The chosen site on this DUF4280 domain-containing protein from Clostridium posed a mixed chemical problem. It was built from loops in which leucine, valine, methionine and tyrosine lay among charged and polar residues, so a nanobody had to cover greasy patches without burying polar groups that lacked a partner. All the structures and binding effects described here were computed, and none was measured.

Target: MAMTYVVDGAKIKCSKAIGESTLKKSDEWNLELHDKKMLTVADNKPDENVVPFKMCTSSKNPKVKESGNNQAPCKPVILKKWAKGKTDVYLKGELALNSECILSCMYGGIIKIIDDGQSE

Starting nanobody: EVQLVESGGGLVEAGGSLRLSCVASGLTSSNVLMAWFRQVPGQEREFVSHIHWRSGDTYYADSVKGRFTISRDNAKNAMYLQMNELKPDDTAVYYCAAFEFTSSRSGRGRVQTFWGQGTQVTVSS

Predicted structure:
Amino acid sequence: MAMTYVVDGAKIKCSKAIGESTLKKSDEWNLELHDKKMLTVADNKPDENVVPFKMCTSSKNPKVKESGNNQAPCKPVILKKWAKGKTDVYLKGELALNSECILSCMYGGIIKIIDDGQSE
Amino acid sequence: EVQLVESGGGLVEAGGSLRLSCVASGLTSSNVLMAWFRQVPGQEREFVSHIHWRSGDTYYADSVKGRFTISRDNAKNAMYLQMNELKPDDTAVYYCAAFEFTSSRSGRGRVQTFWGQGTQVTVSS
Repeated sequence: MAMTYVVDGAKIKCSKAIGESTLKKSDEWNLELHDKKMLTVADNKPDENVVPFKMCTSSKNPKVKESGNNQAPCKPVILKKWAKGKTDVYLKGELALNSECILSCMYGGIIKIIDDGQSE
Repeated sequence: EVQLVESGGGLVEAGGSLRLSCVASGLTSSNVLMAWFRQVPGQEREFVSHIHWRSGDTYYADSVKGRFTISRDNAKNAMYLQMNELKPDDTAVYYCAAFEFTSSRSGRGRVQTFWGQGTQVTVSS
């Protein structure tokens, strides 16, 4: 219910993907909650921040169309920062990522945060 | 209760310098970003610079990098913004802000935001 801030290890789900994935931040970063690196809306890079999902099912993904079973490995195409959930909290010039933020994939998937990573 | 008090604003000719001060009281943690923002009427607040109180790490918006320097004095709980080579485009109300990072017993970290009342900087040509 209440908005929370997102840290390294958060869990995500995509509206066009099978399974869950995670967010990560491996670069040097000392802005932390519970000793985990806080993410920003600029942490949107495939592989670097957004671990690909298991399988994509979007008909807008050419590899899905080419498959024999309407799915293909996820290779997200992300052109914009995380949106929504704006606050005044800036981390080195970028808005802090929070649980209300969403990320769009060019293949039509909407990526949402399902666990902020602050568990345990 | 956290209080932030700015001072040092004023009128200065282009090319001149000013030093802004922000004195903080009531902070309960050193895991805090102390920041300067500025705002021109009719526009959104613009991030200028911040310093992470615990580490001393600094960051600057591109528009001020090389001209402005943020610093701190831990003994006085004060943050400073040295503004050199001022341009008319630097004219704005400058705000001190604090983003205090705390953990709660329920396991979720929080960021509390505090703002000063602002100080006017006017750069004439």

Numbering is sequential along each chain and follows no antibody scheme. At the start, the binder's CDR1 and CDR2 faced target N30–E32 and L91–G93, its framework met target D88, Y90 and G93, and CDR3 reached target Y5, H34, M38, V89 and Q118, among others. Each round was built on and compared with the best design so far, called the reference.

## Round 1: H50W+Y59E+F99R+S103Q

H50W+Y59E+F99R+S103Q was predicted to diminish binding severely. Binder Y59 had rested against target K92 and G93, binder H50 had hydrogen-bonded to that lysine's backbone, and binder F99 had covered target D88 and V89. Replacing two contacting rings with charges while enlarging a third may have spoiled the fit, but the variant could not be placed reliably on the target.

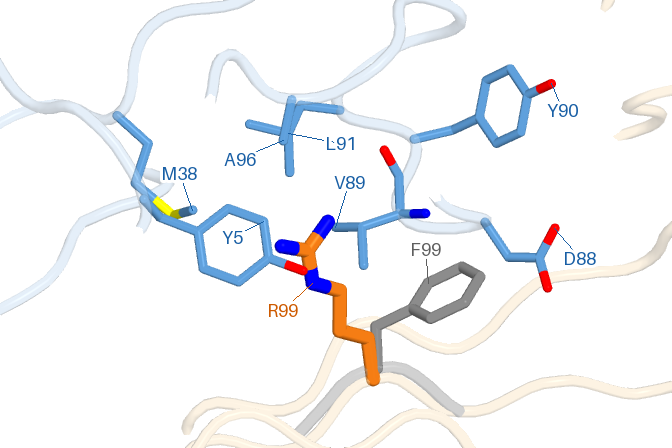
F99R is overlaid on the reference pose near target D88, V89 and Y90, with the old side chain gray, the new one orange and target residues blue. Only one of the repeated predictions is pictured each time, with dashes for its possible hydrogen bonds; the text follows the consensus of the predictions, so the two can differ.

## Round 2: H50W+S55E+D57L+G109E

With H50W+S55E+D57L+G109E, computed binding went down sharply. Binder S55 and D57 had both hydrogen-bonded to target N30, which a leucine side chain cannot do, and the backbone of binder G109 had bonded to target H34 and Q118. No trustworthy complex emerged, leaving each substitution's share of the loss unknown.

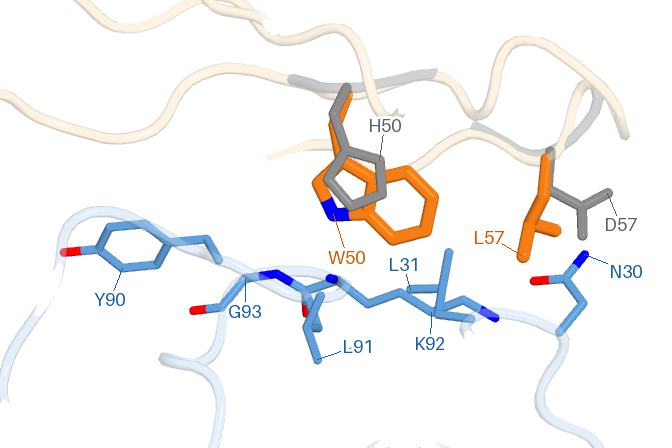
H50W and D57L are laid onto the reference pose beside target N30, L31 and K92.

## Round 3: R108H

R108H left computed binding about level and was not kept. Binder R108 had lain against target T4, D116 and Q118, forming a salt bridge with the aspartate. Histidine preserved the packing with target T4 and Q118 and hydrogen-bonded to target D116, suggesting that another polar partner could stand in for the salt bridge.

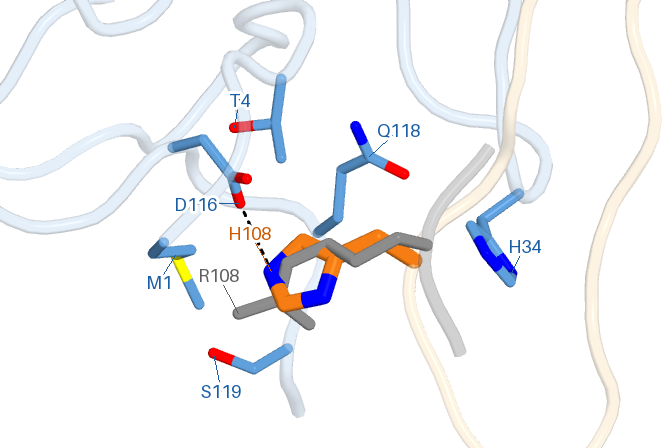
R108H is shown with target T4, D116 and Q118.

## Round 4: F101R

The F101R variant was expected to be a much weaker binder. In CDR3, binder F101 had nestled against target M38 and L91. The arginine version gave no dependable pose, but a charge is costly to strip of water, and these nonpolar neighbours probably offered nothing in return.

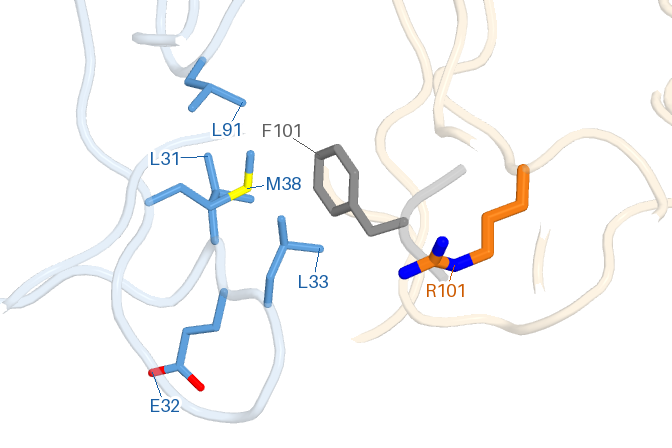
F101R is superimposed on the reference pose among target L31, L33, M38 and L91.

## Round 5: H52Y+D57T+G109S

H52Y+D57T+G109S underperformed badly in silico. In the reference, binder H52 touched target L31, binder D57 bonded to target N30, and binder G109 held target H34 and Q118 through its backbone. The variant's placement was too uncertain to show which of these contacts suffered.

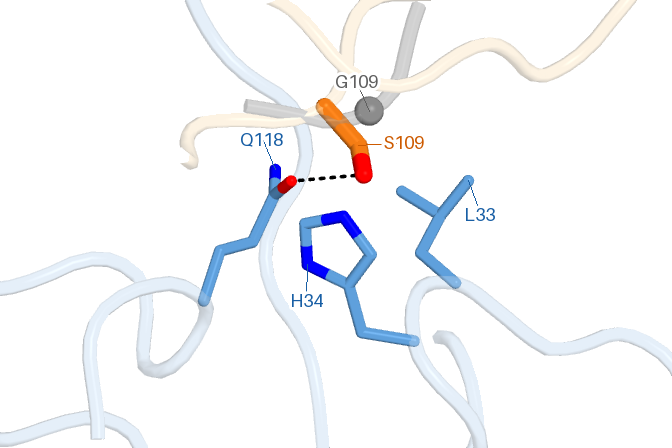
G109S appears beside target L33, H34 and Q118.

## Round 6: F101L+G107S+G109D+V111T

Computed binding went down with F101L+G107S+G109D+V111T. Binder L101 still reached target M38 but no longer target L91, and the two glycines' backbone hydrogen bonds were gone. Binder T111 lost the valine's packing against target Y5 and V89, while binder L33 and H50 lost packing too. These CDR3 changes thus seemed to loosen the neighbouring loops as well.

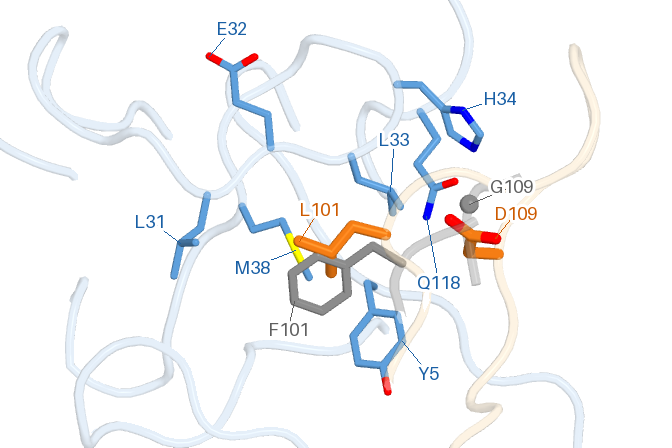
F101L and G109D are drawn with target Y5, H34, M38 and Q118.

## Round 7: N31R+G107D+G109T

N31R+G107D+G109T was predicted to diminish binding greatly. Binder N31 had bonded to the backbone of target E32, and both binder glycines had bonded through their own backbones to target H34. New side chains may have hindered that close approach, though no reliable structure was available to confirm it.

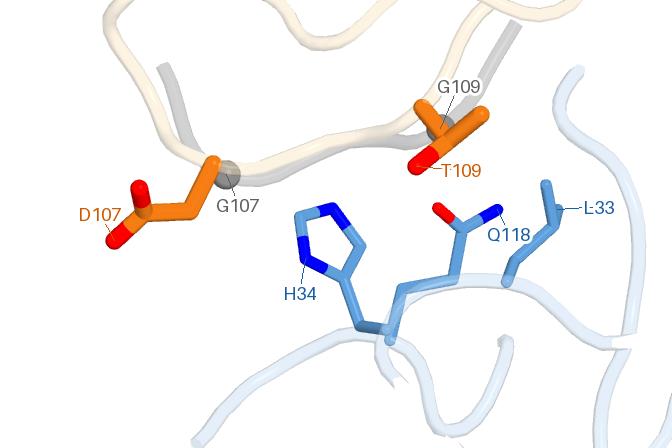
G109T and G107D are shown near target L33, H34 and Q118.

## Round 8: Q112N

Q112N outperformed the starting design in silico and became the reference. Neither amide made a lasting target contact from this CDR3 position. Elsewhere, binder L33 lost its packing with target L91, and binder S55 its bond to target N30. The contacts did not explain the gain.

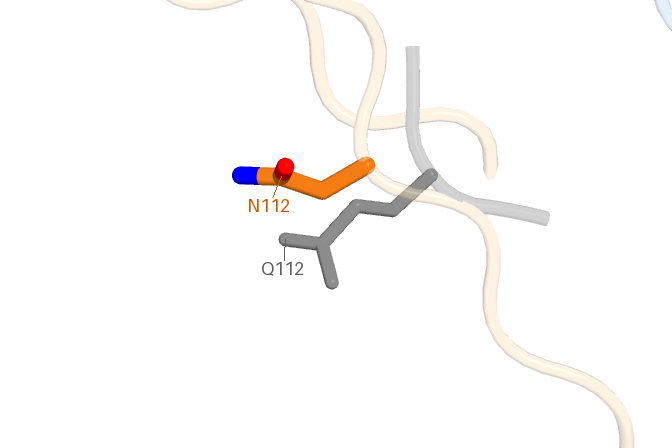
Q112N is shown with no target residue close enough to draw.

## Round 9: H50Q+H52V+G109N+V111M

A far weaker binder was expected from H50Q+H52V+G109N+V111M. Locally, much looked reasonable: binder Q50 bonded to the backbone of target Y90 and K92, binder V52 kept contact with target L31, and binder M111 covered target Y5 and V89. However, binder N109 lost the glycine's bond to target Q118, and the nanobody shifted, giving up contacts with target E32 and G93. The added contacts apparently could not compensate.

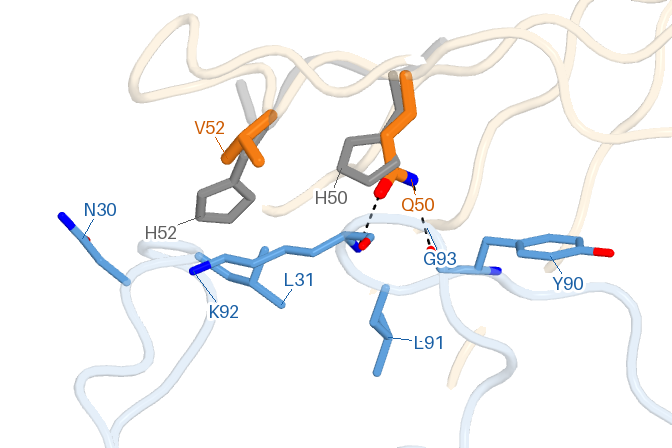
H50Q and H52V appear with target L31, Y90 and K92.

## Round 10: N31I+Y59F+F99Y+T102I

N31I+Y59F+F99Y+T102I was predicted to boost binding, and all four substitutions were carried forward. Binder Y99 stayed against target V89 and added hydrogen bonds to the backbone of target D88 and Y90, plausibly through its new hydroxyl. Binder F59 retained the packing with target K92 and G93, binder I31 lost the bond to target E32, and binder I102 remained peripheral. Elsewhere, CDR3 gained contacts with target L31 and H34 as CDR2 gave some up. The tyrosine offered an attractive explanation, but it was never tested alone.

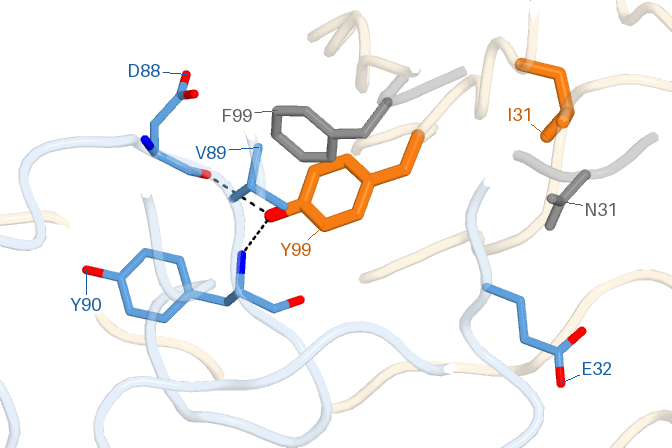
F99Y and N31I are drawn with target E32, D88, V89 and Y90.

## Round 11: D57E+F101W+R108L

Computed binding fell steeply with D57E+F101W+R108L. Binder E57 gained a hydrogen bond to target N30, and binder W101 one to the backbone of target E32. Against that, binder L108 kept only target T4, forfeiting the salt bridge to target D116, and binder S103, S104 and G109 all lost bonds to target H34. Either the bulkier ring or the missing polar anchor could have displaced CDR3.

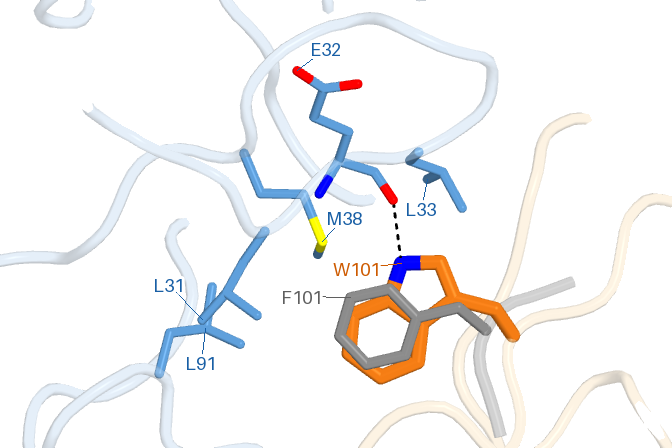
F101W is shown among target E32, L33, M38 and L91.

## Round 12: H52R+F59Y+Y99L+G107T

In silico, H52R+F59Y+Y99L+G107T underperformed by a wide margin. Binder L99 only grazed target Y90, without the tyrosine's bonds to the target backbone. Binder T107 lost the bond to target H34, and binder Y59 no longer covered target G93. These losses presumably outweighed the extra contacts of binder R52 with target N30 and L31.

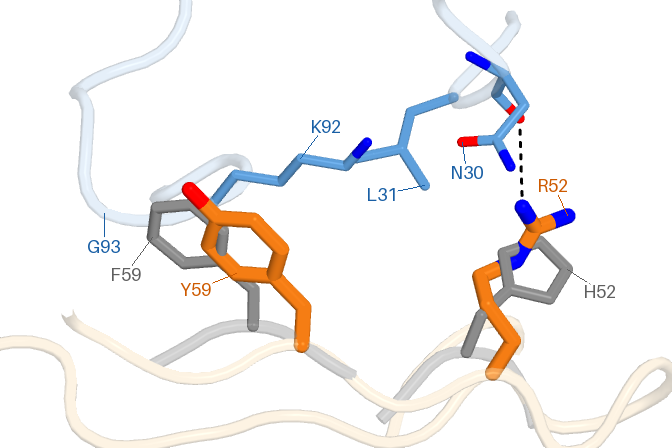
H52R and F59Y appear beside target N30, L31, K92 and G93.

## Round 13: S55Y+S103G+R108K+V111N

The S55Y+S103G+R108K+V111N variant was expected to be a much weaker binder. Binder S103 had bonded to the backbone of target H34, and binder V111 had sat among target Y5, M38 and V89, a setting likely to disfavor a polar amide. Lysine conserved the charge at binder position 108, but without a credible pose the fate of its salt bridge was unknown.

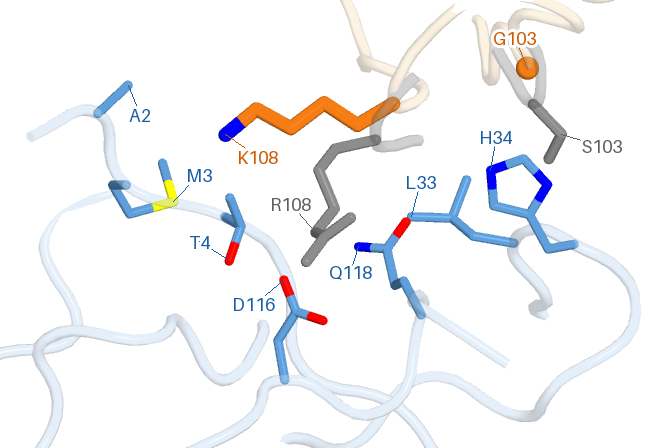
R108K and S103G are overlaid on the reference pose near target T4, H34, D116 and Q118.

## Round 14: G109A

G109A alone was predicted to diminish binding. Alanine kept the backbone bond to target Q118 and touched target L33, but binder positions 103, 104 and 109 all lost hydrogen bonds to target H34, and binder V111 left target M38. Even a methyl group seemed enough to disturb how the loop was seated.

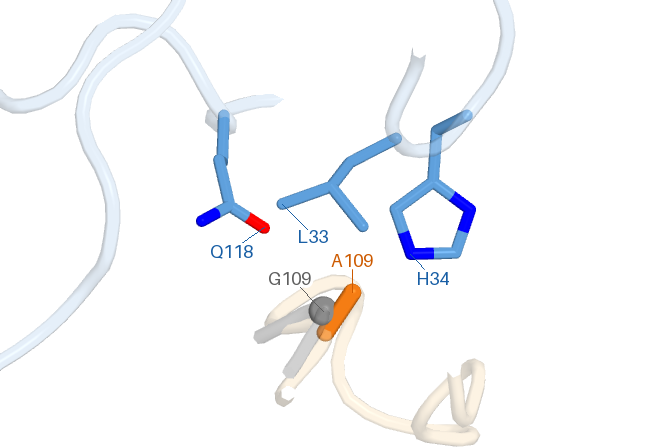
G109A is drawn with target L33, H34 and Q118.

## Round 15: S55T+S106G+G107T

With S55T+S106G+G107T, computed binding went up, giving a new reference. The substituted positions behaved as before: binder T55 skimmed target N30, binder G106 had no stable contact, and binder T107 kept the backbone bond to target H34. Binder R110 gained packing against target Y5, while binder S104 lost its bond to target H34. Since T107 had lost its contact in round 12, the adjacent new glycine may have helped accommodate it, although other residues differed too.

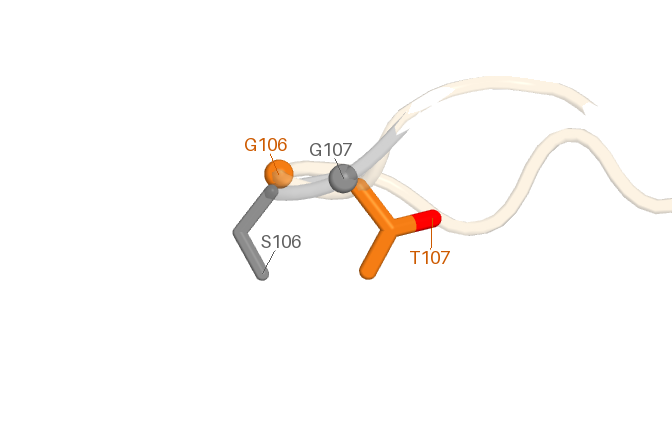
G107T and S106G are shown with no target residue near enough to include.

## Round 16: G109L

G109L underperformed the reference in silico. Leucine retained the backbone bond to target Q118 and added packing against target Y5, L33 and M38. Further away, new contacts formed with target W29 and G93, but binder Y99 lost its hold on target Y90, and binder H50 its packing with target K92. Filling space locally appeared to cost more valuable contacts elsewhere.

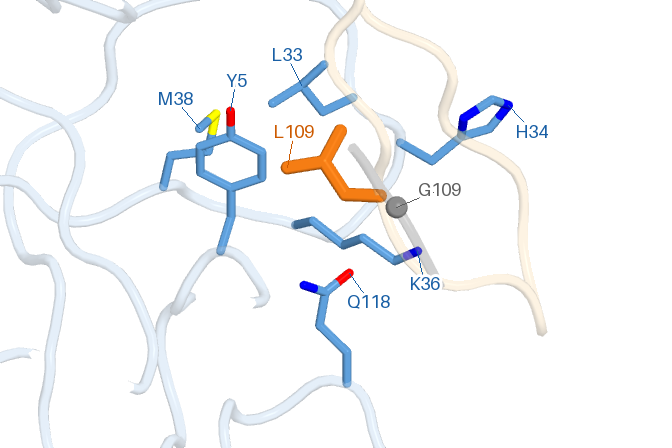
G109L appears among target Y5, L33, M38 and Q118.

## Round 17: F101M+S103N+T113A

F101M+S103N+T113A was predicted to diminish binding heavily. Binder M101 reached target L31 and L33 but missed target M38, which the ring had covered. Binder A113 lost the threonine's hydrogen bond to target D88, and binder R110 came away from target Y5. An extra bond from binder N103 to target H34 seemingly did not offset this.

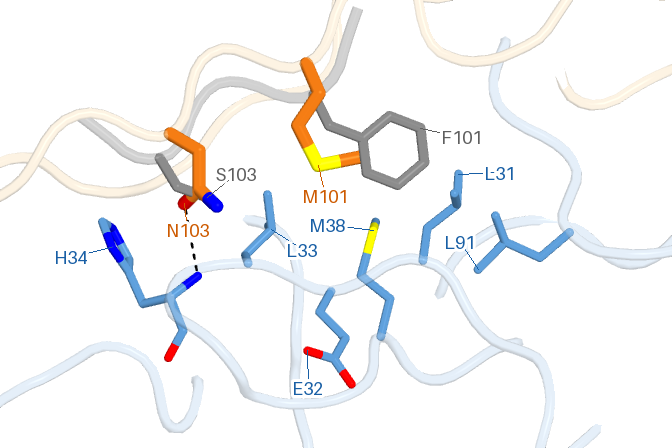
F101M and S103N are drawn with target L31, L33, H34 and M38.

## Round 18: S104D

Computed binding was essentially unchanged by S104D, so the reference stood. Serine and aspartate both merely brushed target H34, suggesting that this binder position was exposed enough to tolerate a charge without profiting from it.

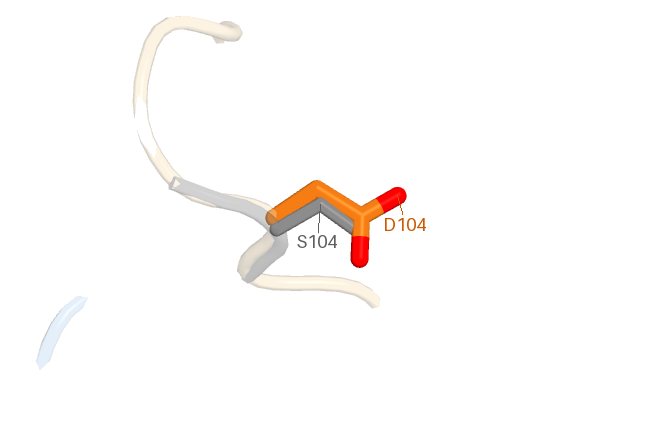
S104D is shown with no target residue within drawing distance.

## What the predictions favored

The best design came from round 15 and carried N31I+S55T+Y59F+F99Y+T102I+S106G+G107T+Q112N. It was expected to be a far stronger binder than the start, and its interface was modelled with confidence.

Final nanobody: EVQLVESGGGLVEAGGSLRLSCVASGLTSSIVLMAWFRQVPGQEREFVSHIHWRTGDTFYADSVKGRFTISRDNAKNAMYLQMNELKPDDTAVYYCAAYEFISSRGTRGRVNTFWGQGTQVTVSS

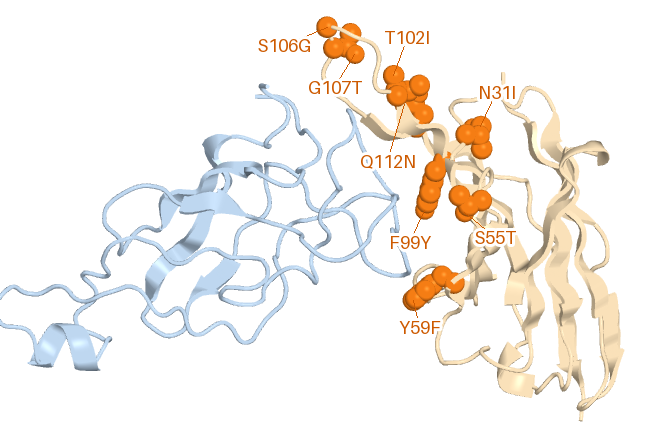
The whole final complex is shown with the target pale blue, the binder pale orange and the side chains that differ from the start as orange spheres.

The predictions favored an interface carried mainly by CDR3, with nonpolar side chains on the greasy patches: binder F101 against target L31, L33 and M38, and binder V111 against target Y5, M38 and V89. The rings of binder F37, F47, H50 and F59 lined target Y90, K92 and G93, although the first two were never varied.

Around that packing, the preferred design supplied polar partners. Binder Y99 bonded to the backbone of target D88 and Y90, binder T113 to target D88, and binder S103 and the backbone of T107 to target H34. These preferences were inferred from combined substitutions. Binder position 108 accepted either arginine or histidine, both able to engage target D116.

The clearest things to avoid were arginine at binder position 101 and a side chain at 109. Every variant that replaced F101 or G109 was predicted to bind more weakly, even when the new residue made additional contacts. In these models, the target favored a phenyl ring on its hydrophobic patch, a glycine beside its Q118, and hydrogen-bond partners for its exposed loop backbone.